Side-chain replacements in a minibinder against a DUF4440 protein

The target is a DUF4440 domain-containing protein from Hyphomicrobiales.

Target sequence: MPNLKEHILALEKSLMTPELRWSADALESVLSPDFREFGRSGLASGYRDTIAHLTSEVTPLDMTIDDFELAMVSDTVALATYRSTRRLDGGDRLESLRSSIWRRDEDGEWRMVFHQGTPARTA

Starting minibinder: DKKKFYQLAVYFEKNQADDVKKALKLVVDFDDNAKKYKIGKNLVVSFDDKNGILAVRATEDKVDEIKKVLKSKVKGLEIIKRKGDDYAFLFSDN

Predicted starting complex, target first:
């Protein structure tokens, strides 16, 4: 079996794909019903609002993850932290520092409970 | 160059789903059997009756037209209009 760090990283990457982002059923399999997000824009949103935003997207996300780390908070709760780079039309890039709380639910599946993005400072 | 796009999020109860879909059809022509519609580059509609969500991405004029019709035809909807850009990140909302 893949280690948990590799598993959670794969889930984070999958949430960057149209296959998950554009499907409410797929999002339900990965997001906890009590999911919340503080976005890099400063907007707070919840489970239903997040689904509404993602399933109304029209352009595939061009995003990469660097510096991925996973820290176990407990046997069933993990903190993921990483840097993301989004490539925009015209070649501009948005860099963010990100954190996610993942929880293993009673069915054994890991689901995202919380996500936060923060604009990254340039070096 | 680029048109400004807006998002409209409409939250409804399970027993309102048919009324919301009926009202939506007054202003959007879409396939009854699909859950997500890309009706053109300027209009995306996602209808999720399981979670009670209608999501629209369109020009402001179209979003306002849809909002007006929904409010006139279905009582008690929670409707939120936001500026949208072409794409926001992962789980961030713009």
């Amino acid at each position: 079996m893949p280690n948990l760090k590799e598993h959670i990283l794969a889930l984070e990457k999958s949430l960057m794909t149209p296959e998950l982002r554009w499907s409410a059923d797929a999002l339900e399999s990965v997001l906890s019903p009590d999911f919340r997000e503080f976005g890099r824009s400063g907007l707070a949103s919840g489970y239903r609002d997040t689904i509404a935003h993602l399933t109304s997207e029209v352009t595939p996300l061009d995003m990469t993850i660097d510096d991925f780390e996973l820290a176990m908070v407990s046997d069933t709760v993990a903190l993921a932290t990483y840097r993301s780079t989004r490539r925009l039309d015209g070649g501009d890039r948005l860099e963010s520092l990100r954190s996610s709380i993942w929880r293993r639910d009673e069915d054994g599946e890991w689901r995202m409970v919380f996500h936060q993005g923060t604009p990254a400072r340039t070096a | 160059d680029k048109k400004k796009f807006y998002q409209l999020a409409v939250y409804f109860e399970k027993n309102q789903a048919d009324d919301v879909k009926k009202a939506l059809k007054l202003v959007v022509d879409f396939d009854d059997n699909a859950k997500k519609y890309k009706i053109g580059k300027n209009l995306v509609v996602s209808f999720d009756d399981k979670n009670g969500i209608l999501a629209v991405r369109a020009t402001e004029d179209k979003v306002d037209e849809i909002k007006k019709v929904l409010k006139s035809k279905v009582k008690g909807l929670e409707i939120i209009k936001r500026k949208g850009d072409d794409y926001a990140f992962l789980f961030s909302d713009n």

All structures and binding effects here are computed predictions, not measurements.

The first mutant carries S46D, in the binder's third strand, and is predicted to bind worse than the starting design, our baseline. The replacement adds a negative charge, but neither design docks reliably, so contacts cannot explain the difference.

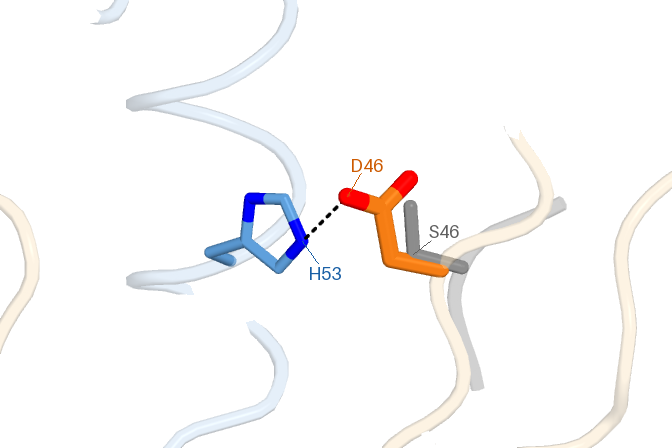
S46D near target His53, with the old side chain gray, the new one orange and the target blue. Each close-up shows one of several predicted models, with close polar atoms joined by dashes; the text follows the consensus of the predictions, so the two can differ.

D93T, in the binder's C-terminal loop, lowers predicted affinity. A charge is removed, and the binding geometry remains uncertain.

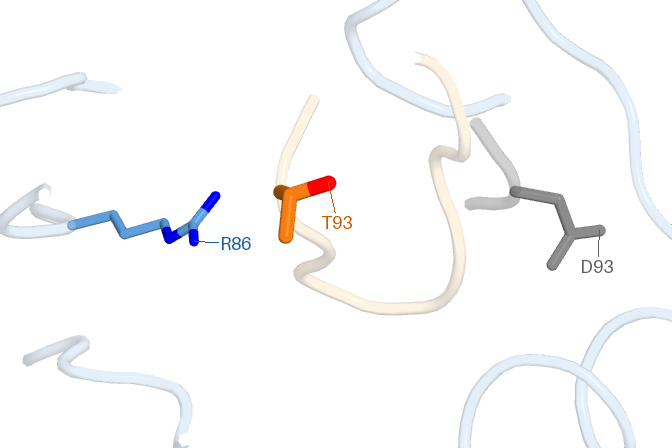
D93T near target Arg86, with the old binder overlaid on the new pose.

With F91L, in the same loop, predicted affinity is essentially unchanged. Trading an aromatic ring for an aliphatic side chain does not settle the pose, and the baseline stays.

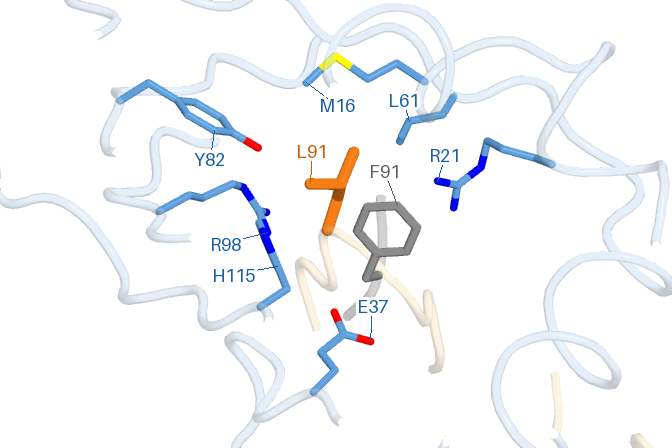
F91L with target residues including Met16, Arg98 and His115.

The next mutant combines Y11P and K36R in strands with Y87F in the loop, and is predicted to bind worse. Proline lacks the backbone NH used in strand pairing and may disturb the sheet, but no replacement can be singled out.

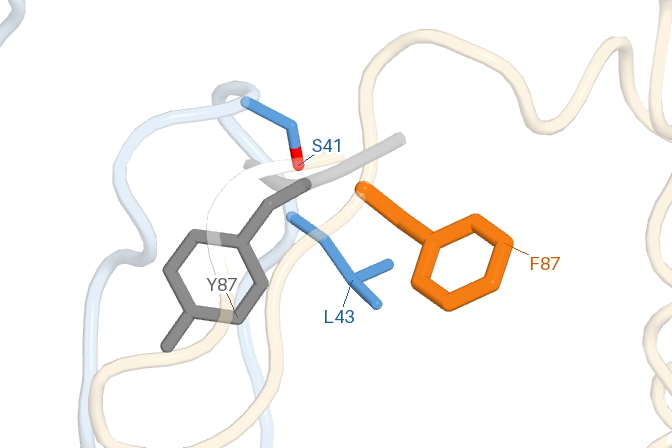
Y87F near target Ser41 and Leu43, with the old binder overlaid.

Together, Y11T, R57Y and F89H are predicted to impair binding. They remove an aromatic ring and a charge from strands and make the loop more polar, with no trustworthy complex to show which matters.

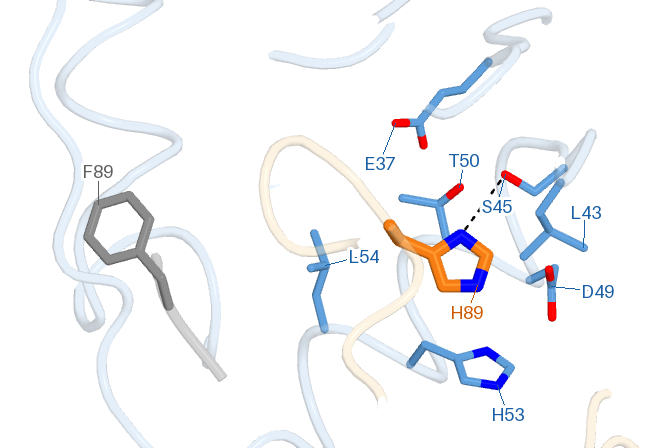
F89H near target Leu43, Thr50 and His53, with the old binder overlaid.

For K36L, I53E and N94R, predicted affinity is lower. One strand loses a charge, while another strand and the C-terminus each gain one. The docking is again too uncertain to interpret.

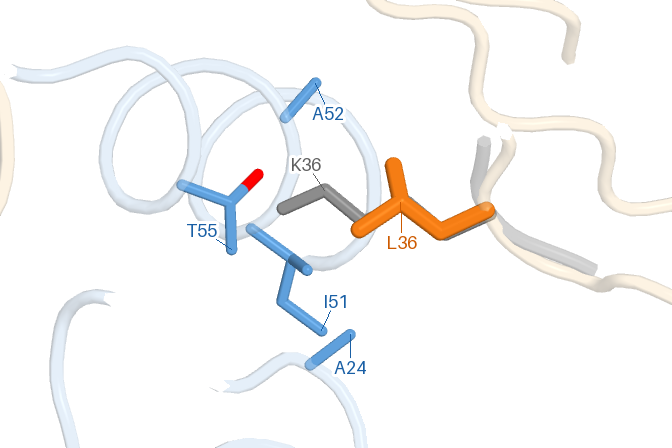
K36L near target Ala24, Ile51, Ala52 and Thr55, with the old binder overlaid.

A55G, Y87F and F91P make a mutant that is predicted to bind worse. Glycine could loosen the fourth strand and proline could constrain the loop, though no dependable pose supports either idea.

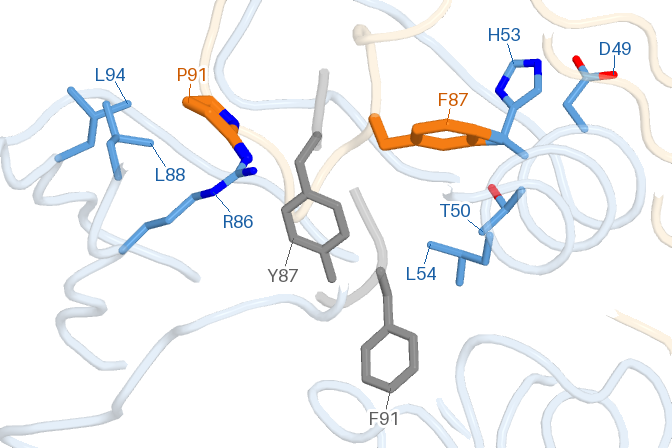
F91P and Y87F with target residues including His53 and Arg86, with the old binder overlaid.

K36R alone, in the second strand, is predicted to improve binding greatly and becomes the baseline. A well-defined complex now appears, in which binder Arg36 lies against target Trp22 and hydrogen-bonds to the backbone of target Thr55 and Glu57. Arginine keeps lysine's charge, but its flat guanidinium group can both rest on a ring and donate hydrogen bonds in several directions, which probably suits this site. Its earlier companions, Y11P and Y87F, evidently masked the benefit between them.

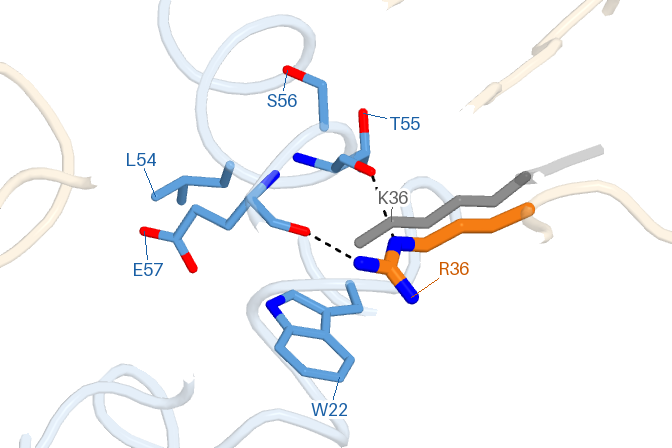
K36R with target Trp22, Leu54, Thr55, Ser56 and Glu57.

S92N, in the C-terminal loop, gives higher predicted affinity and is carried forward. The serine only grazes target Gly39, Arg40 and Ser41. The asparagine instead hydrogen-bonds to target Glu57 and Arg86 and contacts target Leu61. An amide both donates and accepts hydrogen bonds, so it plausibly suits these oppositely charged partners. The gain comes even though binder Asp93 now lies near a like charge, target Glu37.

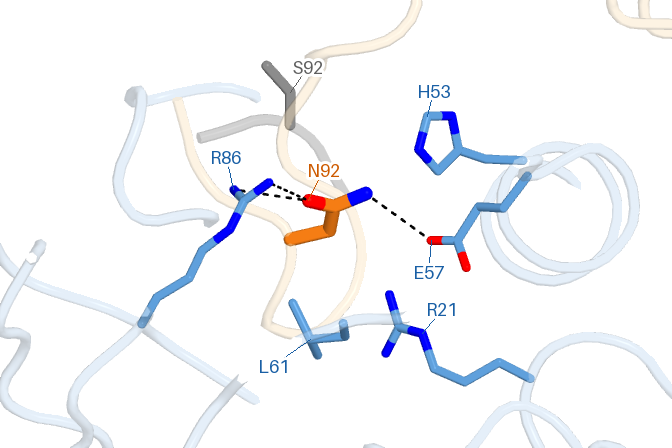
S92N near target Glu57, Leu61 and Arg86, with the old binder overlaid.

Combining Q7A, E78D and F91Y is predicted to impair binding. In the first strand, alanine gives up the hydrogen bond and most of the packing that binder Gln7 makes with target His53. In the fifth, aspartate loses the salt bridge of binder Glu78 to target Arg48, perhaps because it is shorter. Binder Tyr91 keeps the phenylalanine's packing and gains contacts, including a hydrogen bond to target Glu12. The losses seem to outweigh this and the new hydrogen bonds elsewhere, though the effects cannot be separated.

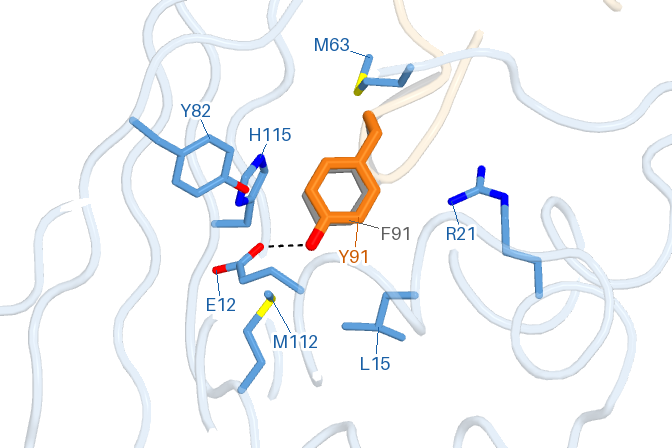
F91Y with target residues including Glu12, Leu15 and His115.

With E78Y alone, predicted affinity is far lower. A neutral ring cannot form the salt bridge to target Arg48, and the whole complex becomes poorly defined. Together with the aspartate mutant, this suggests that the position needs both negative charge and reach.

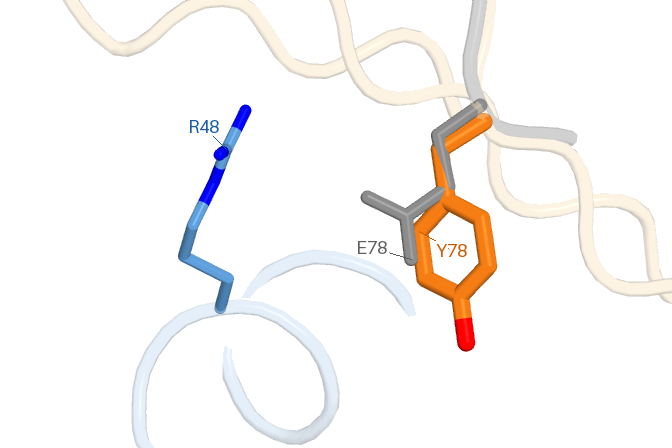
E78Y with target Arg48.

The loop replacements N51F, Y87L and F91Y yield a mutant predicted to bind better, which becomes the baseline. Binder Phe51 trades the asparagine's hydrogen bond to target Glu28 for packing against target Ala24, Asp25, Glu28 and Ile51. Binder Leu87 rests on target His53, as the tyrosine did. Binder Tyr91 stays against target Leu15, Met16, Met63, Arg98 and His115, and again hydrogen-bonds to target Glu12. Wider nonpolar contact and the added hydroxyl may both help, but no replacement is tested alone. Since F91Y appears in mutants with opposite outcomes, its own contribution remains open.

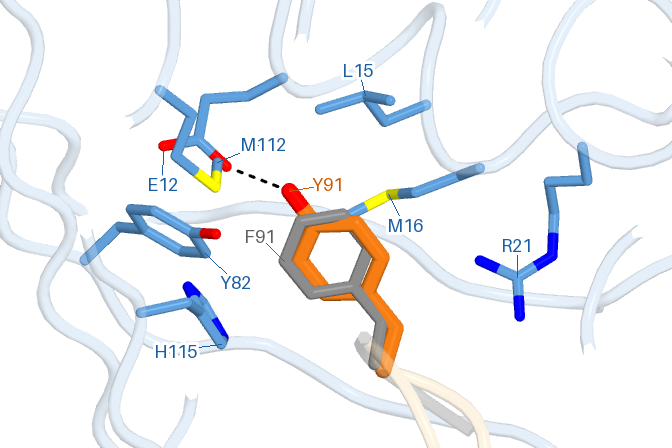
F91Y with target residues including Glu12, Met16 and Tyr82.

N15K, A17T and K21F, all in the binder's first helix, are predicted to impair binding severely. None of the original residues touches the target consistently, yet the mutant has no reliable docking geometry. Contacts do not explain this; an effect on the binder's fold is one possibility.

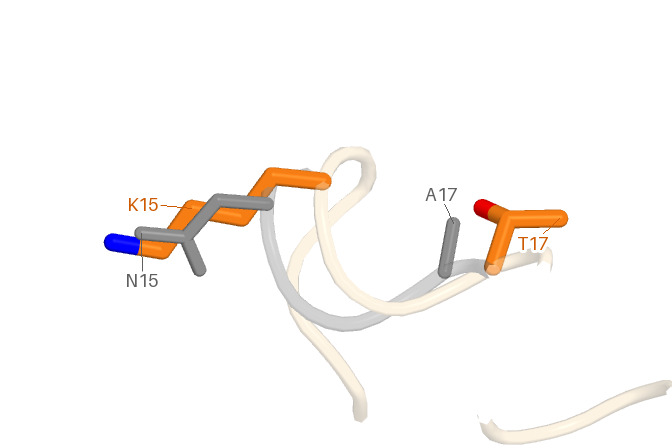
N15K and A17T, with the mutant overlaid on the earlier pose and no target residue close enough to draw.

K2D leaves predicted affinity about the same and is not kept. Neither side chain in this N-terminal loop makes lasting contact with the target, which probably explains why reversing the charge matters little.

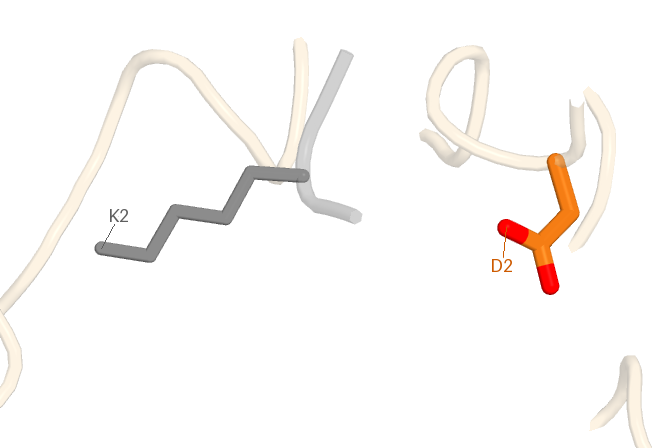
K2D, with the old binder overlaid and no target residue close enough to draw.

For D61S, in the second helix, predicted binding hardly changes. Aspartate and serine both stay clear of the target, so the charge appears dispensable. The baseline stands.

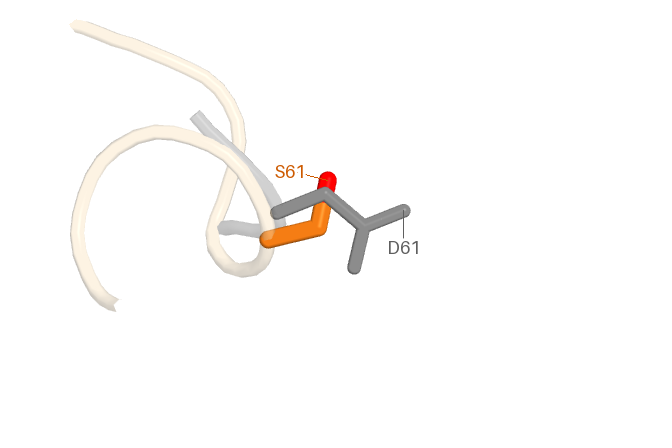
D61S, with no target residue close enough to draw.

The mutant with Q7G, A55V and F89Y is predicted to bind much worse. Glycine loses binder Gln7's packing on target His53 and its hydrogen bond to target Ser56. Binder Val55 keeps the contact with target Ala52 and also reaches target Ser56. Binder Tyr89 retains most of the phenylalanine's contacts but loses target Thr50. Elsewhere, binder Arg57 gains hydrogen bonds, while the salt bridge from binder Glu78 to target Arg48 disappears. This suggests a shifted interface whose new bonds do not repay the losses, without identifying which replacement is responsible.

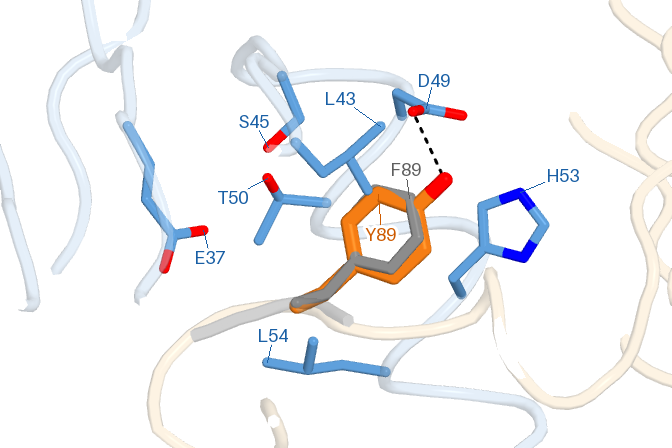
F89Y with target residues including Leu43, Asp49, Thr50 and His53.

L43G, in the third strand, makes predicted affinity far lower. Binder Leu43 has no persistent contact with the target, yet without it the pose becomes uncertain. Glycine removes hydrophobic bulk and frees the backbone, so it may weaken the sheet that presents the neighbouring binder residues Val44 and Ser46 to the target.

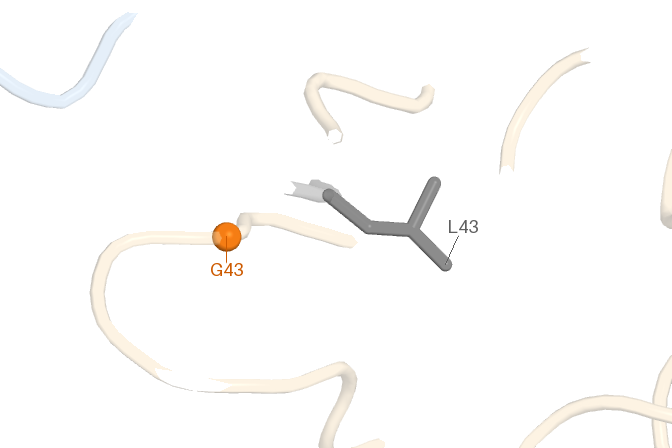
L43G, with no target residue close enough to draw.

The best design carries K36R, N51F, Y87L, F91Y and S92N. It has a well-defined modelled interface and is predicted to bind far better than the start.

Final minibinder: DKKKFYQLAVYFEKNQADDVKKALKLVVDFDDNAKRYKIGKNLVVSFDDKFGILAVRATEDKVDEIKKVLKSKVKGLEIIKRKGDDLAFLYNDN

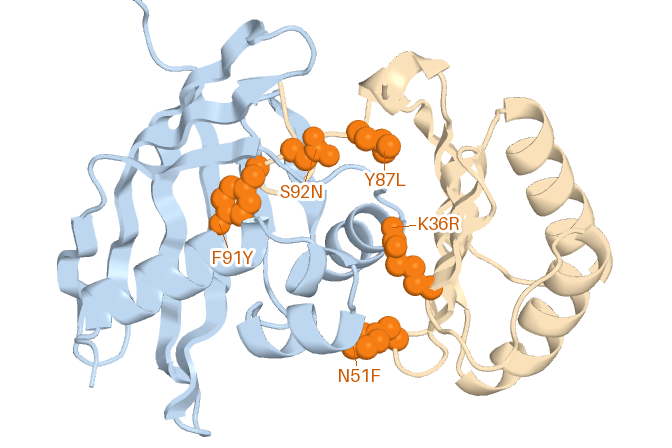
The final complex, with the target pale blue, the binder pale orange and side chains that differ from the start as orange spheres.

For this target, the predictions favor a binder that engages it with both a sheet and a C-terminal loop. The clearest preferences come from single replacements: arginine at binder position 36 for target Trp22 and the backbone at Thr55 and Glu57, glutamate at 78 for target Arg48, and asparagine at 92 between target Glu57 and Arg86.

With less certainty, they favor aromatic rings at binder position 51 against target Ala24 and Ile51, at 89 against target Leu43, Thr50 and His53, and at 91 against target Leu15, Met16 and Met63, where a hydroxyl can also reach Glu12. Glutamine at binder position 7 and leucine at 87 cover target His53. In the final model, binder Lys35 and Lys50 pair with the acidic patch around target Asp25, and binder Tyr11 and Arg82 engage target Asp49.

The predictions argue against losing the salt bridge to target Arg48, putting glycine or proline into strands, and changing several residues of the first helix at once. Binder positions 2 and 61 tolerate the replacements tried, but Leu43 shows that a residue can matter to predicted binding without steadily touching the target.